The target is a bacterial cytidine deaminase.

Target sequence: MTDFDKQALLDAASAARGSAYAPYSKFRVGAALLARDGRVFLGANVENAAYGSTICAERVALPAAVVAGARDFVALAVVGDGDGPVTPCGACRQVLFEFCPQLIVLAGGADGSSRRYLLGADLLPDGFGPIRLNEGQ

Starting nanobody, numbered sequentially along the chain: EVQLVESGGGVVQPGGSLRLSCAASGFTFRHYAMYWYRQAAGIERELIAIITDPGIAHYVDSVKGRFTISRDNSENTMYLQMNSLRAEDTGLYYCATLAYIVTYIKVVWGQGTLVTVSS

A model of the two together, with the target as the first chain:
């Protein structure tokens, strides 16, 4: 089990909020995805006038990591505007689960609060991924 | 070993400018996000800017529009251009990165460079 500096990852996610495109909601979210080799991949939400086409911060960070050749992840920090922790939406939980069911998720707020989750155990119990797909064979 | 060395700090009047440098060695610089933190007396260190490869930069609200982070991957050097400096920008400025050290991914810090903004 890789240990890591949780506050540094939360700080990175918080800074990434500054790059969000959120003219409609005015609610910025930043994400920092940590790979096992220490690389950090950042994202921020990119809203769209067709609201269903909005891309969450996590779905900016994860594809960037995959394209850069990172497939082995340790943790994700997600920090939003406003007080209290912000957790990934259901679609983002599923996208992350594909790569790392045991991902540590650090959910933070602008007030400095944070909460730790395990993706599979806490946020997407009995999740569907490659293992469950193979079991249906 | 990972090493980070800051330079460029000094004394400047409010409204003035400074450029900080961070020379890095001991790792594949272009693959890793680089961070600037600052620490005022009696306060915890705060992240102020981060830059990733390919040079995408992010800033906290208090410095956005005034500070510019950049990196030169051929020189393994990160920079912080600080404009429109204010008294509250006074502090010790550190560069940092996350590094894999044995069984840990932890922050590696430089020694810091002092910036004093005084009227």
């Amino acid at each position: 089990m890789t240990d890591f500096d949780k506050q540094a990852l939360l700080d990175a996610a918080s800074a990434a909020r500054g790059s969000a495109y959120a003219p409609y909601s005015k609610f910025r979210v930043g994400a920092a995805l940590l790979a096992r080799d220490g690389r950090v991949f950042l994202g921020a939400n990119v809203e769209n006038a067709a609201y269903g086409s909005t891309i969450c911060a996590e779905r900016v960070a994860l594809p960037a990591a995959v394209v850069a050749g990172a497939r082995d992840f340790v943790a994700l920090a997600v920090v939003g505007d406003g007080d209290g922790p912000v957790t990934p939406c259901g679609a983002c939980r599923q996208v992350l689960f594909e790569f790392c069911p045991q991902l540590i998720v650090l959910a933070g707020g602008a007030d400095g609060s944070s909460r730790r989750y395990l993706l599979g155990a806490d946020l997407l119990p009995d999740g569907f991924g490659p293992i469950r797909l193979n079991e249906g064979q | 070993e990972v090493q980070l060395v800051e330079s460029g700090g000094g004394v400047v009047q409010p409204g003035g400018s400074l450029r900080l440098s961070c020379a890095a060695s001991g790792f594949t610089f272009r693959h890793y996000a680089m961070y600037w933190y600052r620490q005022a007396a009696g306060i915890e260190r705060e992240l102020i800017a981060i830059i990733t490869d390919p040079g995408i930069a992010h800033y906290v609200d208090s410095v956005k529009g005034r500070f510019t982070i950049s990196r030169d991957n051929s020189e393994n050097t990160m920079y912080l251009q600080m404009n429109s400096l204010r008294a509250e920008d006074t502090g010790l400025y550190y560069c940092a990165t996350l590094a894999y050290i044995v069984t840990y991914i932890k922050v590696v810090w430089g020694q810091g460079t002092l910036v004093t903004v005084s009227s």

All the structures and mutational effects here come from computation, and none has been measured in the laboratory.

Trial 1 makes Y32F in the binder's CDR1, where the tyrosine lies against target G38 and R39 and hydrogen-bonds to the backbone of target D37. The variant scores level with the start, which remains the running best. Phenylalanine keeps the packing and gives up the hydrogen bond, suggesting that the ring matters more than its hydroxyl.

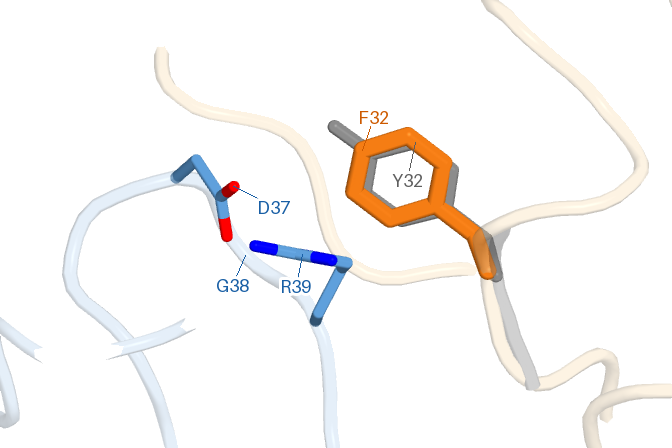
Y32F beside target D37, G38 and R39, with the old side chain in gray, the new one in orange and target residues in blue. Each close-up shows one of several predicted models, with close polar atoms joined by dashes; only those that persist from model to model count as bonds in the text.

Trial 2 combines T103I and I105V in CDR3. T103 only grazes target M1, T2 and D3, whereas I105 nestles among target T2, F4, L34, R36 and G38 and makes backbone-to-backbone hydrogen bonds with D3 and D5. The pair is predicted to be very damaging. The nanobody can no longer be placed reliably on the target, so there are no contacts to interpret, and neither mutation can be blamed alone.

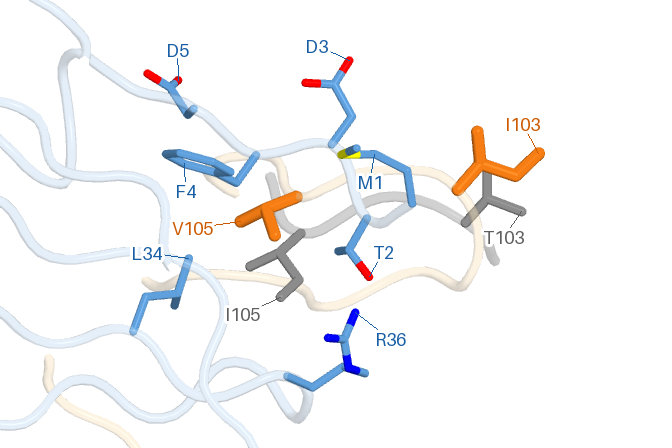
I105V and T103I laid onto the earlier design's pose, with target M1, T2, D3, F4, D5, L34 and R36.

Trial 3 pairs I105N, at that same CDR3 position, with H58M in CDR2. The histidine rests on target A15, A16 and L42 and hydrogen-bonds to S19. This variant scores far below the running best, and its docking is uncertain. A polar amide among target F4 and L34 could be costly, as could losing the histidine's hydrogen bond, but the trial does not separate them.

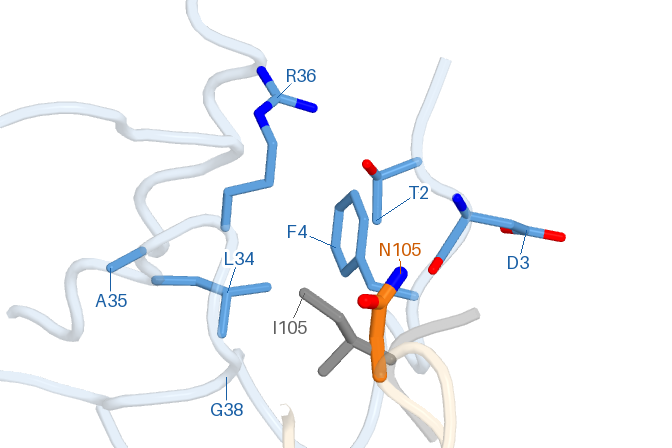
I105N superposed on the earlier design's pose, among target T2, D3, F4, L34, A35, R36 and G38.

Trial 4 tries A57T, at a CDR2 alanine that only brushes target S19. The mutation is predicted to weaken binding greatly, and no well-defined complex emerges. So slight a contact does not explain this. Perhaps the β-branched threonine disturbs the local conformation that positions binder H58.

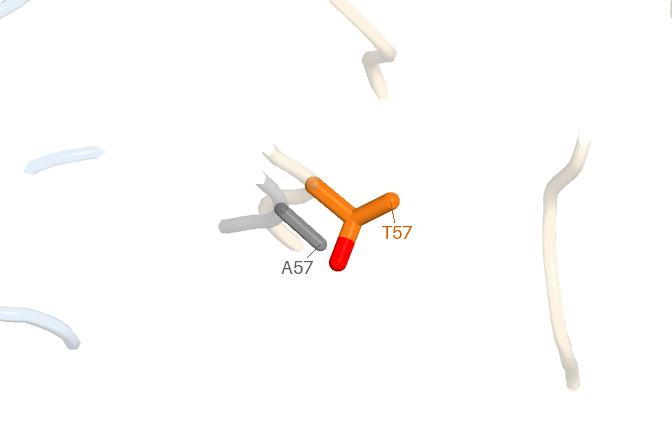
A57T, with no target residue near enough to be drawn.

Trial 5 introduces V107M in CDR3, where valine leans on target D5. The variant scores far above the start and becomes the running best. Methionine packs against target A8 instead, on a helix. Its longer, flexible side chain probably reaches a small nonpolar surface that suits it better than the edge of an aspartate suits valine.

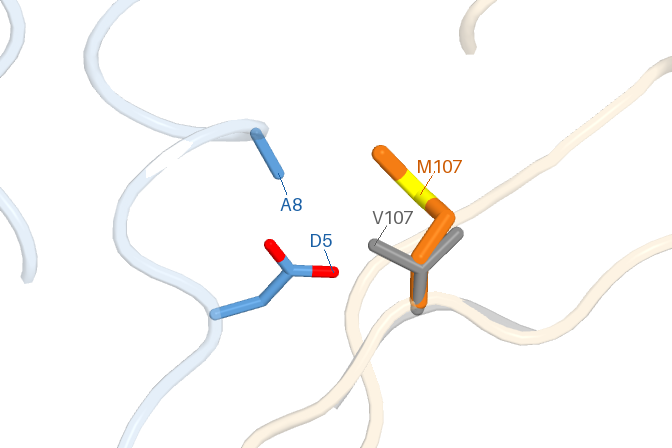
V107M with target D5 and A8.

Trial 6, with M107 carried forward, makes A57N and H58L in CDR2. A57 is at the fringe of target S19, while H58 hydrogen-bonds to that serine and contacts target A16 and L42. Together the mutations are predicted to be severely damaging, leaving no dependable binding orientation. Leucine cannot supply the hydrogen bond, and asparagine enlarges a position where threonine already fared badly, so either may contribute.

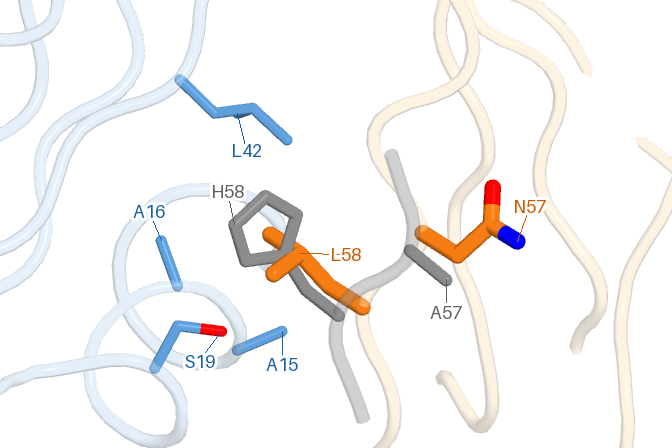
H58L and A57N near target A15, A16, S19 and L42.

Trial 7 joins Y32K in CDR1 to Y59F in CDR2. Y32 covers the target's D37 to R39 stretch, and Y59 lies just within reach of target A15 and G18. The result scores far below the running best. F59 keeps the same faint contacts, but K32 retains only a glancing one with target G38. Losing the ring and bringing a positive charge near target R39 is the likelier cause, although Y59F is not tested separately.

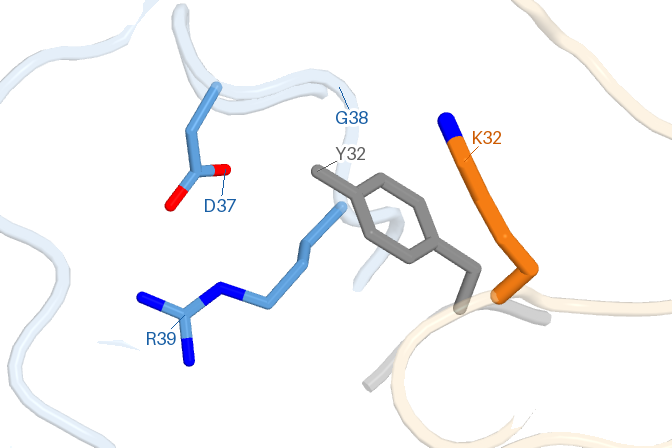
Y32K alongside target D37, G38 and R39.

Trial 8 takes I105V by itself, shortening the isoleucine that spans target T2, F4, L34, R36 and G38. It is predicted to weaken binding and is not kept. Valine preserves the backbone hydrogen bonds to target D3 and D5 and still meets F4 and L34, but no longer packs against T2, R36 or G38. Isoleucine's extra carbon appears to help fill this site.

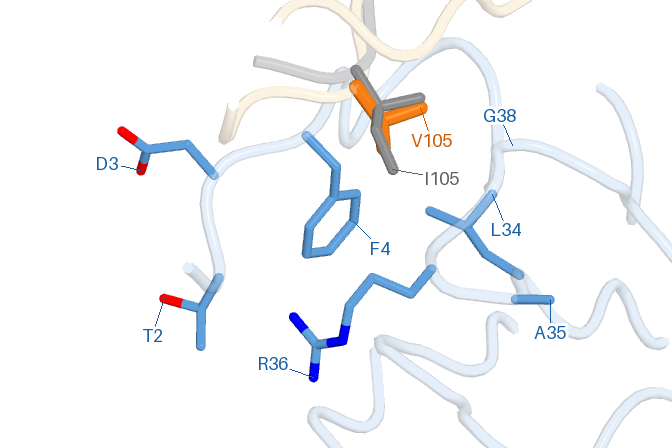
I105V amid target T2, D3, F4, L34, A35, R36 and G38.

Trial 9 makes L98I in CDR3, where leucine lightly touches target D5, A8, L34, G38 and V40. The isomer scores far below the running best. I98 keeps those light contacts except for D5, and binder I105 loses its packing against target G38. Branching closer to the backbone may shift the CDR3 loop, though the visible changes are small for so large an effect.

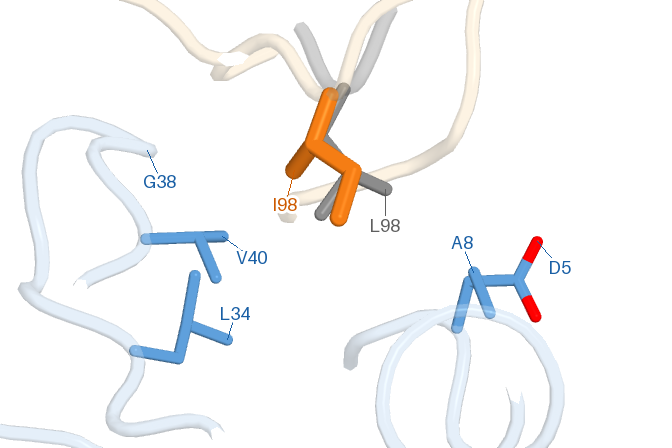
L98I with target D5, A8, L34, G38 and V40.

Trial 10 tests Y100F, at a CDR3 tyrosine that skims target T2 and R36. The mutation is predicted to be tolerated, with no real gain, so the running best is unchanged. Phenylalanine makes the same marginal contacts, and the hydroxyl seems to add little in this version of the loop.

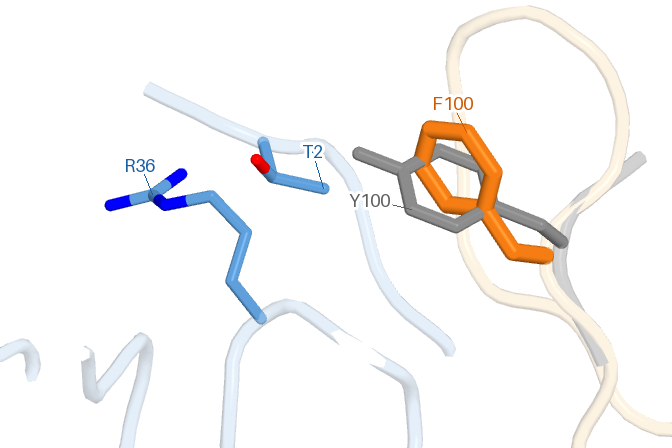
Y100F next to target T2 and R36.

Trial 11 places Y35E in CDR1, replacing a ring in slight contact with target A8, A12 and V40. Predicted binding weakens sharply, and the complex has no trustworthy arrangement. These target neighbours are all nonpolar, so a carboxylate would probably shed water here without finding a compensating partner.

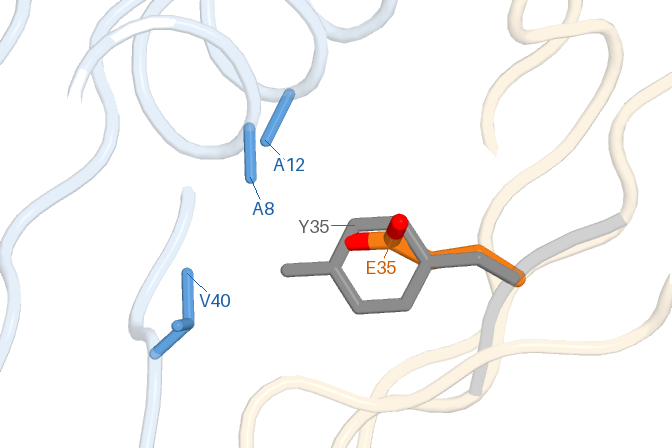
Y35E overlaid on the earlier design's pose, with target A8, A12 and V40.

Trial 12 makes Y104S in CDR3, where the tyrosine lies against target D3. This is predicted to be advantageous, and S104 joins M107 in the running best. Serine maintains the contact with D3 and adds a hydrogen bond to it. A short hydroxyl side chain is plausibly a better partner for this aspartate than a bulky ring, right beside the backbone pairing made by binder I105.

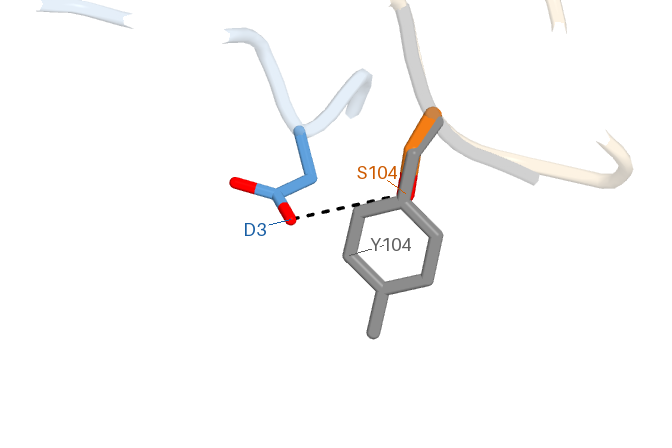
Y104S and target D3.

Trial 13 combines T52Y in CDR2 with I105N. T52 sits against target L42, and the I105 side chain now contacts target T2, F4, L34 and G38. The variant scores far below the running best, with no convincing placement on the target. Both trials containing N105 end this way, consistent with a need for a hydrophobic residue there. Each carries another mutation, however, and here the much larger Y52 could also crowd the interface.

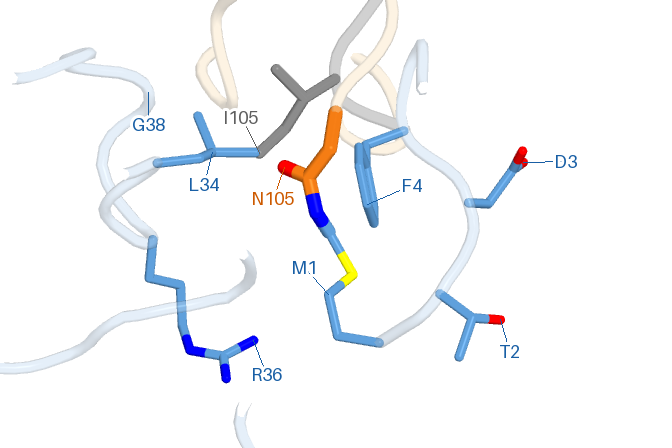
I105N with target M1, T2, D3, F4, L34, R36 and G38.

Trial 14 puts T52D together with L98I, changing the threonine on target L42 and the leucine loosely bordering target D5, A8, L34, G38 and V40. The combination is predicted to be damaging. D52 has no persistent target contact, while I98 packs against target G38 and binder I105 again loses it. That recurring loss supports the idea that I98 rearranges CDR3. The drop is smaller than for L98I alone, but the background now includes S104, so D52 cannot be credited with softening it.

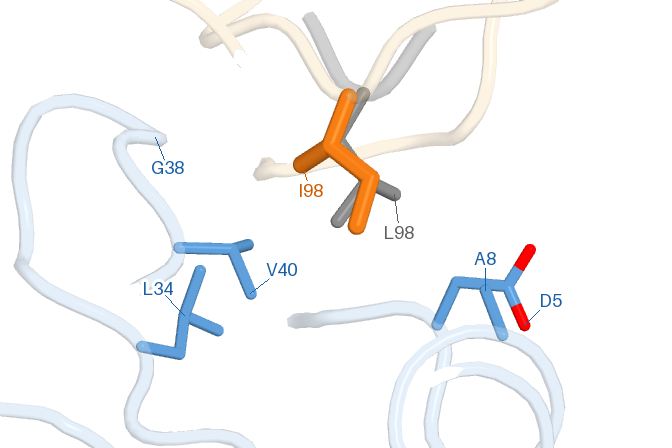
L98I among target D5, A8, L34, G38 and V40.

Trial 15 pairs H31I in CDR1 with V102G in CDR3. H31 hardly reaches target R39, and V102 makes no consistent contact with the target. The variant scores above the running best and replaces it, so both mutations go forward. I31 packs against target R39, presumably along its aliphatic stem. G102 makes no consistent contact either, but binder Y100 now packs against target T2 and hydrogen-bonds to the backbone of R36, while binder I105 loses target G38. Glycine may let the loop settle differently, although the gain could come from either mutation or both.

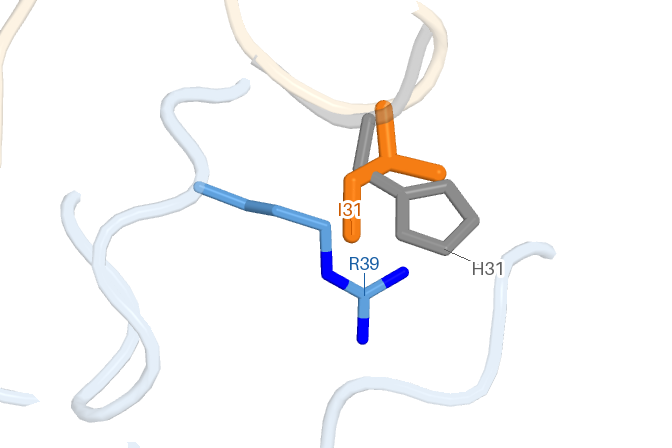
H31I beside target R39.

Trial 16 makes Y32P and A57T. Y32 still hydrogen-bonds to the target's D37 backbone and lies over G38 and R39, and A57 just brushes target S19. The pair is predicted to weaken binding substantially. Proline only grazes G38, T57 stays marginal to S19, and new packing of binder Y37 against target D11 evidently does not compensate. Both mutations are suspect, since proline removes the aromatic ring and constrains the backbone, and A57T alone was already predicted to be very damaging.

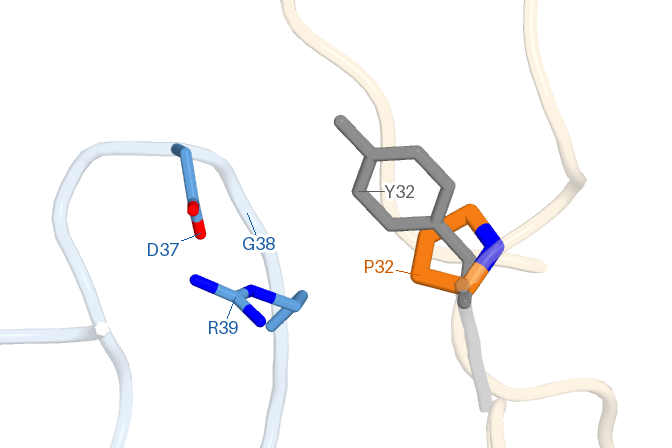
Y32P with target D37, G38 and R39.

Trial 17 tries Y35T, at the CDR1 tyrosine that now lightly touches target A12 and V40. It scores about the same as the running best and is not adopted. Threonine makes no lasting target contact, and binder Y37 gains packing against target D11. The ring therefore seems dispensable, which points to the introduced glutamate as the likely problem in Y35E.

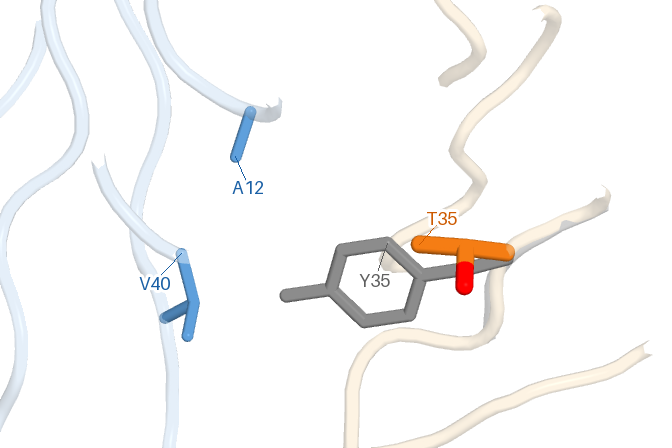
Y35T near target A12 and V40.

The best design overall is that of trial 15, which carries H31I, V102G, Y104S and V107M. It scores far above the start, and its interface is predicted with confidence.

Final sequence: EVQLVESGGGVVQPGGSLRLSCAASGFTFRIYAMYWYRQAAGIERELIAIITDPGIAHYVDSVKGRFTISRDNSENTMYLQMNSLRAEDTGLYYCATLAYIGTSIKMVWGQGTLVTVSS

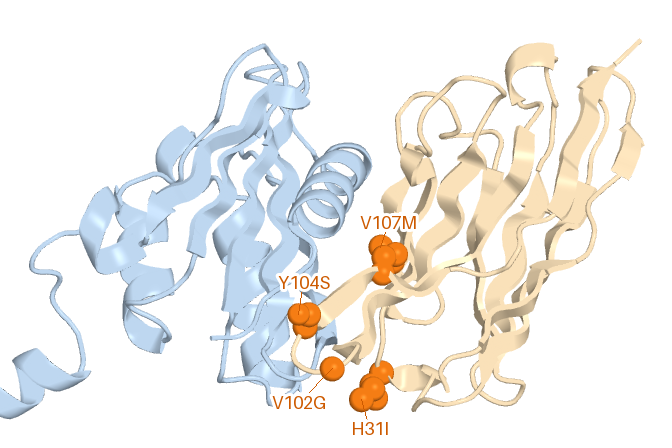
The whole final complex, with the target in pale blue, the binder in pale orange and the side chains that differ from the start as orange spheres.

The predictions favor a binder whose CDR3 pairs its backbone with target D3 and D5 and sets a hydrophobic side chain at position 105 against target T2, F4 and L34, with isoleucine preferred to valine. Beside it, they favor a small hydrogen-bonding residue at 104 for target D3, which also forms a salt bridge with binder K106 in the final model. Methionine is strongly preferred to valine at 107, although its contact with target A8 is not among those of the final interface. In CDR1, an aromatic ring at 32, tyrosine or phenylalanine, suits target G38 and R39, and isoleucine at 31 is favored together with glycine at CDR3 position 102.

CDR2 and the framework carry the rest of the modelled interface. Binder I50, T52 and H58 gather on target L42, and H58 also hydrogen-bonds to target S19, though positions 52 and 58 are only varied alongside other mutations. In the framework, Y37 and L47 meet target D11, V60 contacts target A15, D61 forms a salt bridge with target R28, and K64 hydrogen-bonds to the target's G18 backbone, all untested by mutation. The predictions argue against threonine in place of the small alanine at 57, isoleucine in place of leucine at 98 and a negative charge at 35. Less directly, they also disfavor losing the aromatic ring at 32 or putting a polar side chain at 105.